Researcher: Which surface does the binder cover on this target, a putative nucleotidyltransferase from Campylobacterales?

Modeller: It covers a helix face with exposed hydrophobic side chains and charged ones toward one end, along with a neighbouring strand and the stretch that follows it. All structures and binding effects here are computed predictions, not measurements.

Researcher: The target sequence is: MTKHNTLVSQQDILDYLKSIKPKLLKDGVTDLGLFGSYAKGTNTYFSDIDIALKTTDRFVKRLSGIEALIYLDNLKEQIKRYFRLPVDICDTASLSKEKKDKLLKGIIYV

The starting design, an 87-residue minibinder, is: QEFFYVLYRAKSNNEFDAKEFAKYKDEFYSYVERAEKKYIEYLLRVFKRIKPLVEDEEDLKEFESIVREFKKRAREKFGNLKDLDFN

Here is the predicted structure of the unmutated complex.
Amino acid sequence: MTKHNTLVSQQDILDYLKSIKPKLLKDGVTDLGLFGSYAKGTNTYFSDIDIALKTTDRFVKRLSGIEALIYLDNLKEQIKRYFRLPVDICDTASLSKEKKDKLLKGIIYV
Amino acid sequence: QEFFYVLYRAKSNNEFDAKEFAKYKDEFYSYVERAEKKYIEYLLRVFKRIKPLVEDEEDLKEFESIVREFKKRAREKFGNLKDLDFN
Repeated sequence: MTKHNTLVSQQDILDYLKSIKPKLLKDGVTDLGLFGSYAKGTNTYFSDIDIALKTTDRFVKRLSGIEALIYLDNLKEQIKRYFRLPVDICDTASLSKEKKDKLLKGIIYV
Repeated sequence: QEFFYVLYRAKSNNEFDAKEFAKYKDEFYSYVERAEKKYIEYLLRVFKRIKPLVEDEEDLKEFESIVREFKKRAREKFGNLKDLDFN
């Protein structure tokens, strides 16, 4: 049995996000990107994957309030299962300008 | 369904406005009357996860009071909720 201590790379994450982007766009989710340690290149073996997205008026029109909560949880779990790493998802539609500028510094959009 | 947005911000951004939440307490109570059990069970898990974000002592007391009333109404409608991790 071959064991690999393979560190998930920035490019691995970007490639995955590109692959799911069309589905998210159809659902009304835009501005999909990677931020945090993986975007900065300071990540370690167990670093959280920090994903940004933006829900739009189309998203809100299609999903009632509780279904939007569940959508976010399902997406987080999907990414977590694929990479087997903790995932945080930030919806930038709900951030103040100040917090957005600070939090998303160095973001890589796909 | 604006009253769910306060929870959405907490889950997405760790930004929970407990005073805004309290303004919608009656909407949450009313939601118990029309919602499926699975959504009520989900909301109880959300409340548990959000509770640590409530830093002010008075806001925490009100949050807990609202959640307690919510649980009471859920039990009255659905009976046994013992499989839920909400206590």

How do they meet?

Modeller: From the binder's first helix, Phe4, Leu7 and Tyr8 lie across the target patch around Ile66 and Leu69, while Lys11 pairs with target Asp73. Binder Ser12, Asn13 and Glu15 reach target Asp91, Ser94, Leu95 and Lys99. Tyr31 of the binder's second helix and Tyr39, Tyr42 and Leu43 of its third gather around target Ile66. Each round is compared with the parent, the best design so far.

Researcher: The first round edits binder Lys11 to Arg. Does the variant lose affinity for the target?

Modeller: No, it is predicted to gain affinity, and it becomes the parent. Arginine keeps lysine's contact with target Leu69 and its salt bridge to Asp73, and adds a backbone hydrogen bond with target Lys76. That bond and the broader charged group may outweigh having Lys76's positive charge nearby.

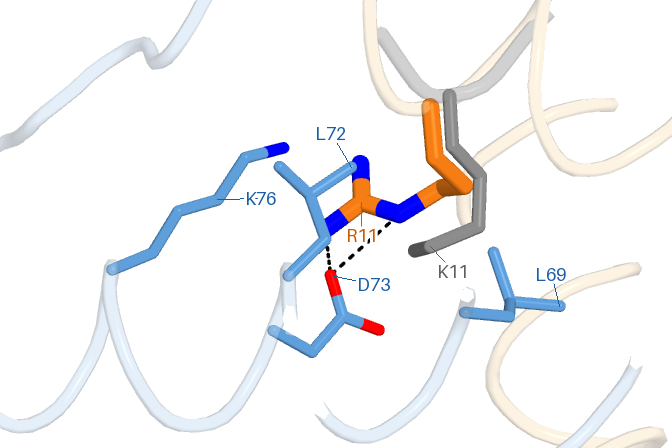
Lys11 to Arg beside target Leu69, Asp73 and Lys76, with the old side chain gray, the new one orange and target residues blue. Only one of the repeated predictions is pictured each time, with dashes for its possible hydrogen bonds; the text follows the consensus of the predictions, so the two can differ.

Researcher: How does Leu7 to Lys, with Tyr42 to Trp, look for predicted binding?

Modeller: Very poor; binding deteriorates sharply, and no reliable complex emerges. In the parent, Leu7 touches target Leu69, and Tyr42 spans target Ile66, Leu69, Ile70 and Asp73. A charge on the hydrophobic patch or an oversized ring could each be responsible.

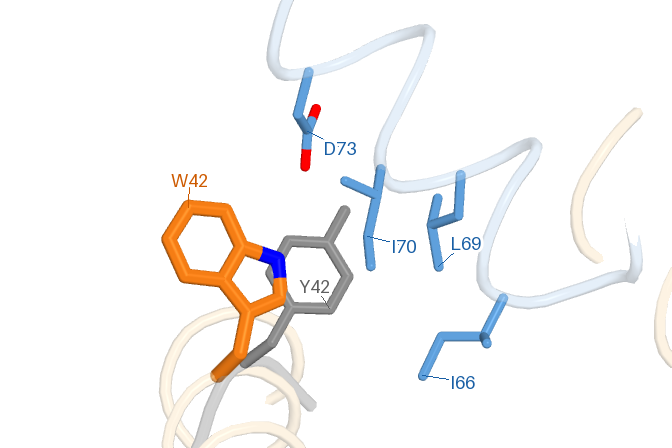
Tyr42 to Trp, laid onto the parent's pose, with target Ile66, Leu69, Ile70 and Asp73.

Researcher: Will the target be bound less tightly after Arg11 to Met?

Modeller: Yes, less tightly, by the prediction. Methionine keeps the backbone bond with target Lys76 but loses the Leu69 contact and the Asp73 salt bridge. Binder Arg49 picks up Asp73 and binder Asn13 bonds to target Ser94, apparently without compensating. Position 11 seems to need its long, positive side chain.

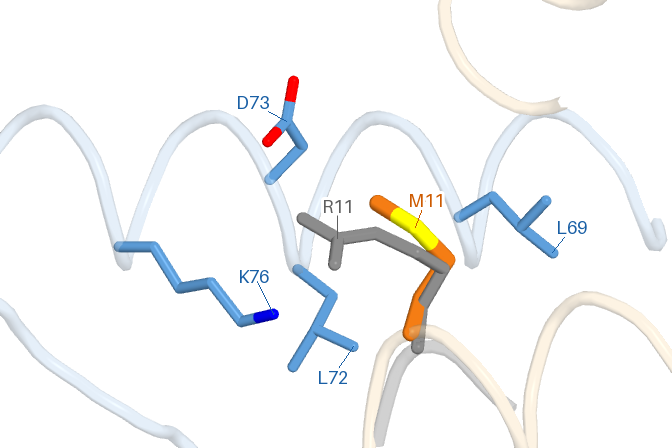
Arg11 to Met near target Leu69, Asp73 and Lys76.

Researcher: Does a variant with Phe4 to Trp and Glu15 to Asp lose affinity?

Modeller: No, predicted affinity is roughly preserved, and the parent stays. Tryptophan covers target Gly65 and Ile66 as phenylalanine does. The shorter aspartate only grazes target Lys99, giving up the salt bridge, while binder Asn13 gains a hydrogen bond to Ser94. Gains and losses might be cancelling.

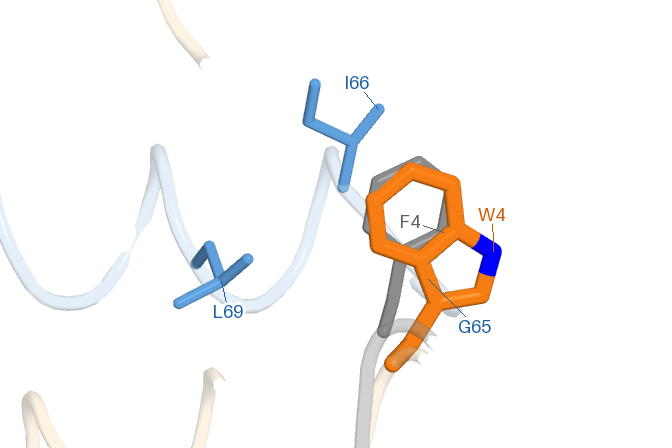
Phe4 to Trp beside target Gly65, Ile66 and Leu69.

Researcher: How does Tyr8 to Thr look for binding?

Modeller: Very poor; predicted binding falls steeply, and the binder cannot be placed reliably. Tyr8 rests against target Ala68, Leu69, Leu72 and Asp91 and hydrogen-bonds to Asp91, linking the target's helix and strand. Threonine also has a hydroxyl, but is probably far too short to fill that space.

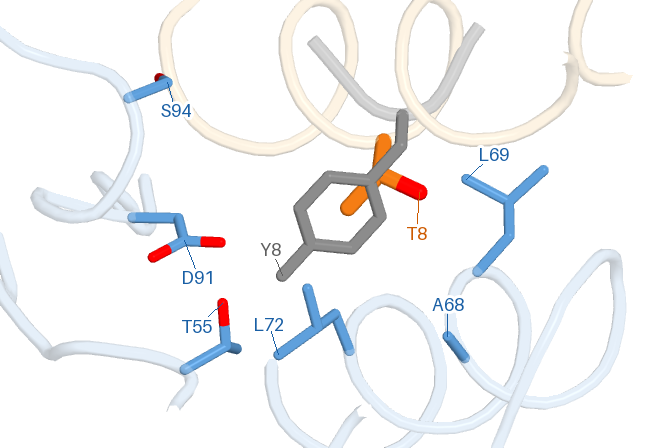
Tyr8 to Thr among target Ala68, Leu69, Leu72 and Asp91.

Researcher: Will the target be bound less tightly after Arg9 to Gly and Tyr42 to Val?

Modeller: Yes, far less tightly in the prediction, with no dependable binding arrangement. Arg9 has no lasting target contact, but glycine could loosen the binder's first helix. Valine probably cannot cover the stretch from target Ile66 to Asp73 as the ring does. Either edit could explain it.

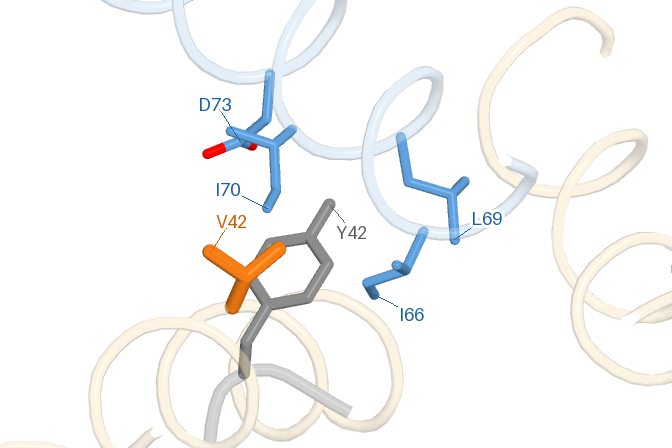
Tyr42 to Val facing target Ile66, Leu69, Ile70 and Asp73.

Researcher: Does the Tyr39 to Asp variant lose affinity?

Modeller: No, computed affinity is about the same, so the edit is not adopted. Tyrosine touches target Ile66 and Ile70, whereas aspartate reaches only Ile66. Meanwhile binder Arg49 gains a salt bridge with target Asp73. The ring at position 39 appears dispensable.

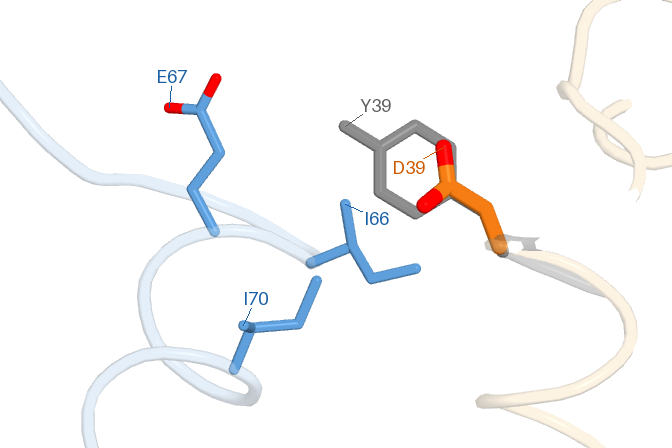
Tyr39 to Asp near target Ile66, Glu67 and Ile70.

Researcher: How do Tyr5 to Glu and Asn13 to Trp look for binding?

Modeller: Poor; binding is predicted to deteriorate. Tyr5 only brushes target Ser94, and glutamate makes no persistent contact. Tryptophan leans on target Leu95, as asparagine already does, so its bulk brings no new partner. These small changes do not really explain the loss.

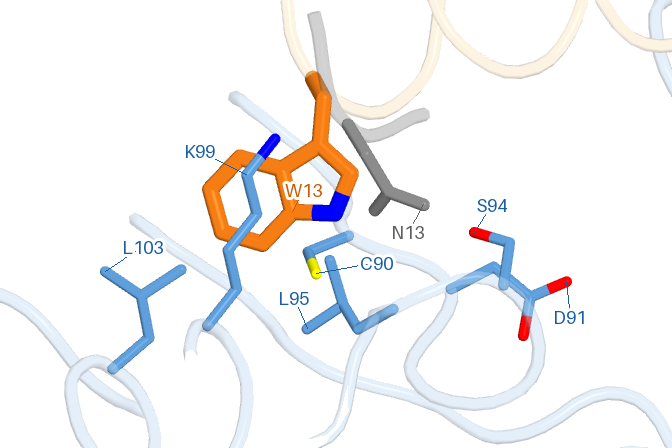
Asn13 to Trp near target Ser94, Leu95 and Lys99.

Researcher: Will the target be bound less tightly after Phe4 to His and Asn13 to Tyr?

Modeller: Yes, much less tightly, according to a prediction that finds no trustworthy complex. Histidine is a more polar cover for target Gly65 and Ile66 than phenylalanine, and tyrosine may crowd the space by Leu95. Both rounds with a ring at binder position 13 fare worse, but neither tests it alone.

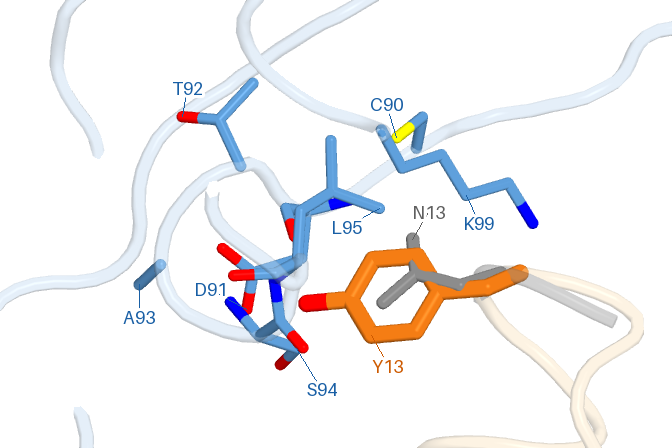
Asn13 to Tyr, laid onto the parent's pose, near target Asp91, Ser94 and Leu95.

Researcher: Does a variant with Phe4 to Leu and Leu7 to Gln lose affinity?

Modeller: Yes, a great deal of predicted affinity is lost, and the binder's placement is uncertain. Leucine offers target Gly65 and Ile66 less flat surface than a ring, and glutamine brings a polar amide to Leu69. Together they plausibly thin the hydrophobic face of the binder's first helix.

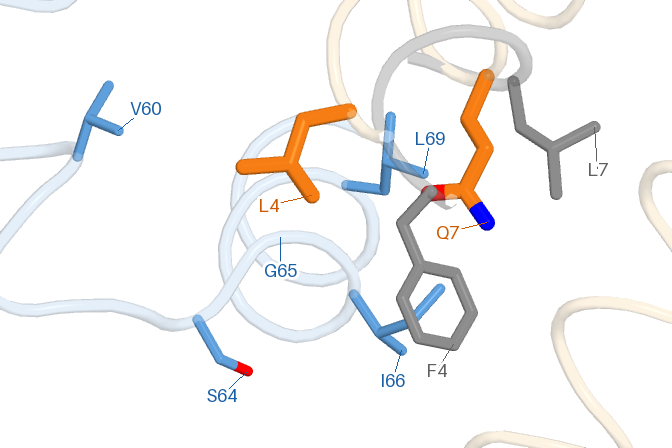
Phe4 to Leu and Leu7 to Gln beside target Gly65, Ile66 and Leu69.

Researcher: How does Phe4 to Gln, with Arg11 to Tyr, look for binding?

Modeller: Very poor; modelled binding deteriorates badly, leaving no credible docked structure. Glutamine removes the ring over target Gly65 and Ile66, and tyrosine cannot form arginine's salt bridge with Asp73. The methionine round suggests that losing the charge hurts, though the shares here are unknown.

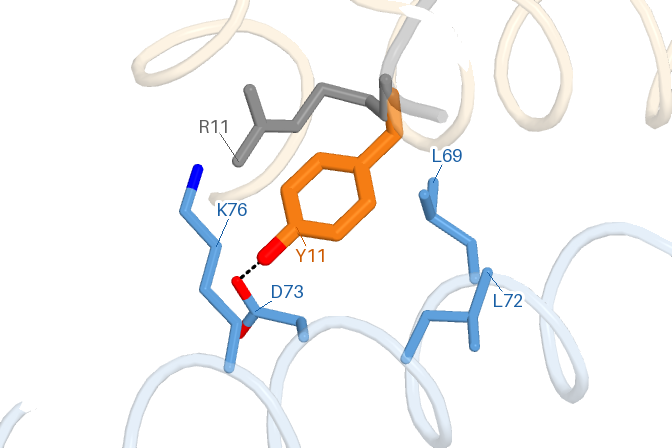
Arg11 to Tyr near target Leu69, Asp73 and Lys76.

Researcher: Will the target be bound less tightly after Tyr39 to Asp and Tyr42 to Phe?

Modeller: No, more tightly, the prediction says, and both edits join Arg11 in the new parent. Asp39 again keeps target Ile66 and lets go of Ile70. Phe42 retains contact with target Ile66, Leu69, Ile70 and Asp73, while giving up tyrosine's hydrogen bonds to Asp73 and the Leu69 backbone.

Since Asp39 alone changes little, the gain probably comes from Phe42 or from the combination. A partly buried hydroxyl must repay the cost of shedding water, and this one may not. In the new parent, binder Arg49 forms salt bridges with target Asp73 and Glu77.

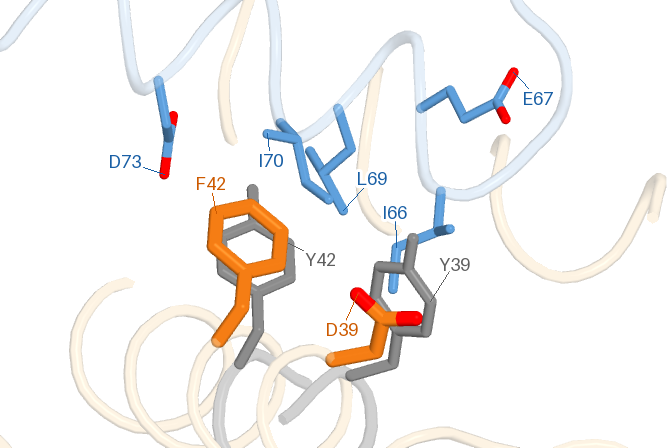
Tyr42 to Phe and Tyr39 to Asp along target Ile66, Leu69, Ile70 and Asp73.

Researcher: Does a variant with Leu7 to Ile and Tyr8 to His lose affinity?

Modeller: Yes, the predicted loss is large, with no convincing way of docking. Isoleucine stays hydrophobic but branches nearer the backbone, which may spoil the fit to target Leu69. Histidine is shorter and more polar than tyrosine, and may fail to bridge target Leu72 and Asp91.

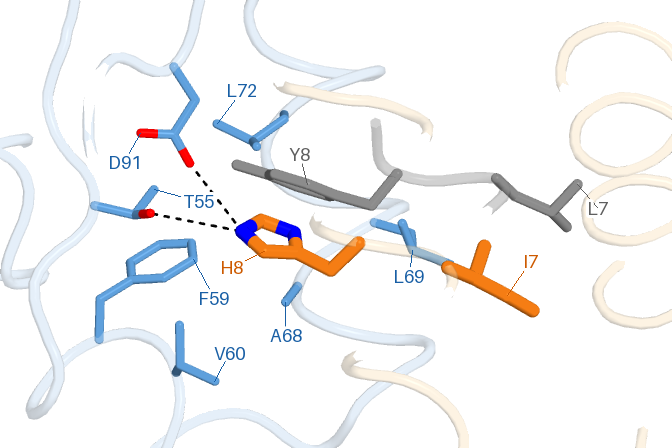
Tyr8 to His and Leu7 to Ile near target Ala68, Leu69, Leu72 and Asp91.

Researcher: How do Leu7 to Tyr and Tyr8 to Glu look for binding?

Modeller: Very poor; predicted binding is much weaker, and the binder shifts. Tyr7 still meets target Leu69, but Glu8 abandons the hydrophobic contacts, bonds to Ser94 and sits near the negative Asp91, which likely repels it. Binder Glu2 finds target Val60 and Gly65, and binder Phe3 finds Leu69. However, Phe4 loses Ile66, and Arg11 loses both Leu69 and Asp73.

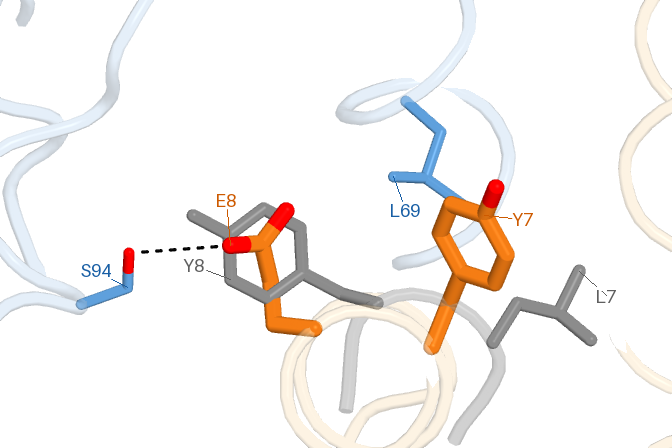
Tyr8 to Glu and Leu7 to Tyr, with the old binder laid onto the new pose, near target Leu69 and Ser94.

Researcher: Will the target be bound less tightly after Glu15 to Lys?

Modeller: Yes, it is expected to be bound far less tightly. This loop position trades a salt bridge with target Lys99 for a like charge beside it. Binder Ser12 also loses its bond to the Asp91 backbone, and Asn13 loses Leu95. Since the variant carrying aspartate holds up without the bridge, repulsion may matter more than the missing pair.

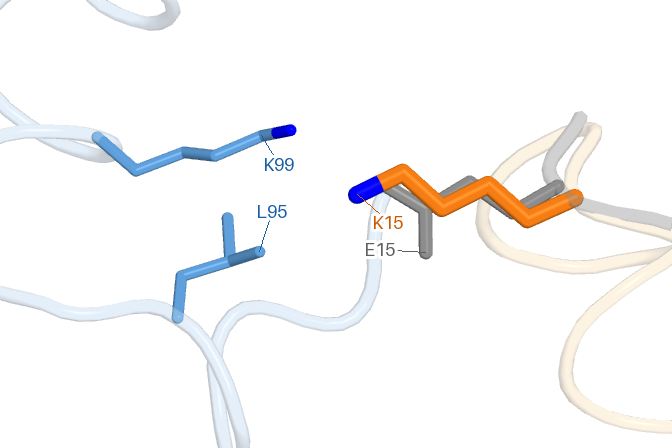
Glu15 to Lys beside target Leu95 and Lys99.

Researcher: Does a variant with Leu43 to Ala and Arg49 to Tyr lose affinity?

Modeller: Yes, computed affinity drops heavily, and no reliable complex is found. Alanine probably leaves a gap where leucine meets target Ile66, and tyrosine has no charge to pair with Asp73 and Glu77. Either change to the binder's third helix could be costly.

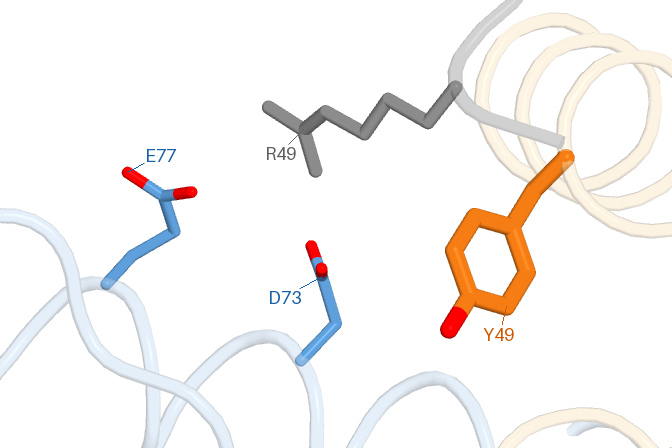
Arg49 to Tyr near target Asp73 and Glu77.

Researcher: How does Asn14 to His look for binding?

Modeller: Unremarkable, with predicted binding essentially unchanged, so the parent stands. Asparagine in this binder loop has no regular partner, while histidine touches and hydrogen-bonds to target Asp88. A bond at the rim may gain little over the bonds both groups make with water.

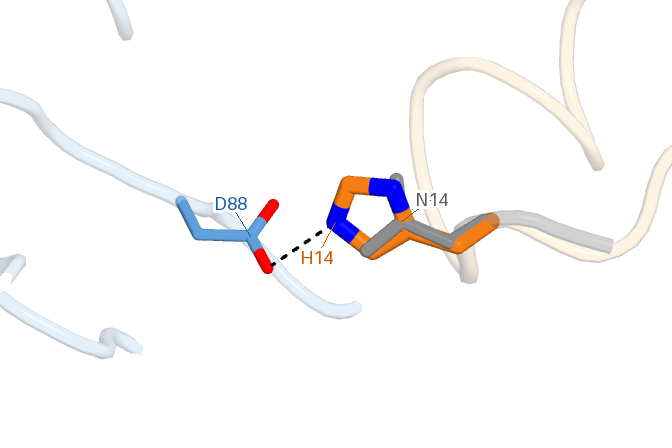
Asn14 to His beside target Asp88.

Researcher: Will the target be bound less tightly after Asn80 to Ile?

Modeller: No, about equally tightly in the prediction, and the edit is left behind. Neither side chain at this binder loop position keeps contact with the target, so the added hydrophobic surface has no target partner to cover.

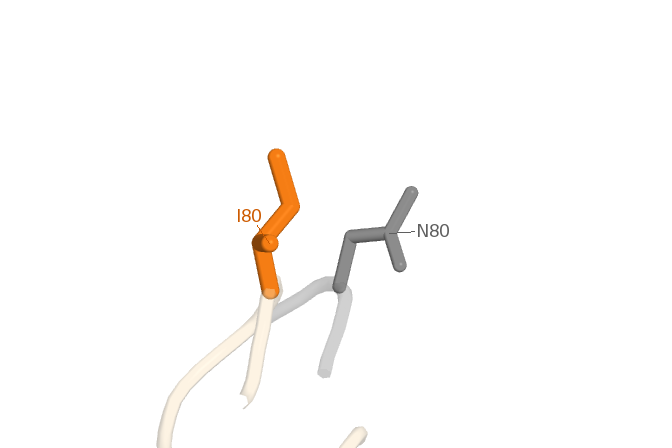
Asn80 to Ile, with no target residue close enough to be drawn.

Researcher: Does a variant with Phe42 to Arg and Arg49 to Phe lose affinity?

Modeller: Yes, much of the predicted affinity is lost. Arg42 still touches target Ile66 and Ile70 but no longer Leu69 or Asp73. Phe49 makes no lasting contact, so the bridges to Asp73 and Glu77 vanish, and binder Ser12 loses its bond to Asp91. The swap seems to put charge on the hydrophobic patch and a ring where the acids need a partner.

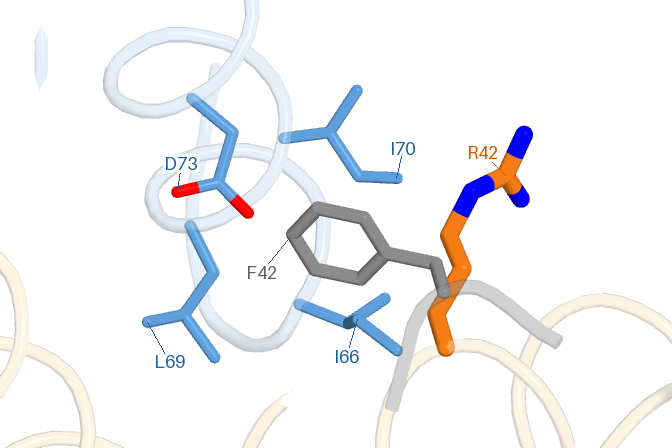
Phe42 to Arg facing target Ile66, Leu69, Ile70 and Asp73.

Researcher: Which design is best overall?

Modeller: The one carrying Lys11 to Arg, Tyr39 to Asp and Tyr42 to Phe. It is predicted to bind far better than the start, with a confidently modelled interface. Its sequence is: QEFFYVLYRARSNNEFDAKEFAKYKDEFYSYVERAEKKDIEFLLRVFKRIKPLVEDEEDLKEFESIVREFKKRAREKFGNLKDLDFN

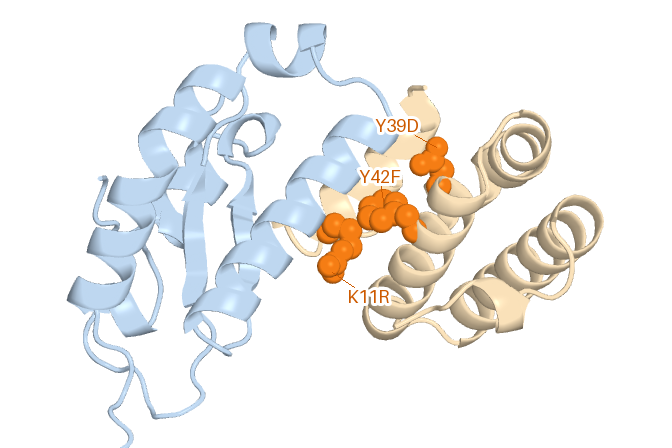
The whole final complex, with the target pale blue, the binder pale orange and side chains that differ from the start as orange spheres.

Researcher: What does this target want from a binder?

Modeller: The predictions favor hydrophobic cover over target Ile66, Leu69 and Ile70, bordered by complementary charges. On the binder, that means an aromatic Phe or Trp at position 4, Leu at 7 and 43, and Phe at 42, although the evidence for these comes from paired edits. Tyr31 and Val46 add to the cover. Tyr8 has direct support, apparently needing its size and reach to span the target's helix and Asp91.

Around that core, the predictions favor Arg11 and Arg49 facing the target's acidic Asp73, with Arg49 also reaching Glu77, and an acid at position 15 facing Lys99. The small polar Ser12 and Asn13 fit by target Asp91 and Ser94, while the edits tried at binder positions 14, 39 and 80 matter little alone. They argue against shortening Tyr8, neutralising Arg11 or putting a positive charge at 15 and, less certainly, against large rings at 13 or polar replacements at 4, 7 and 42.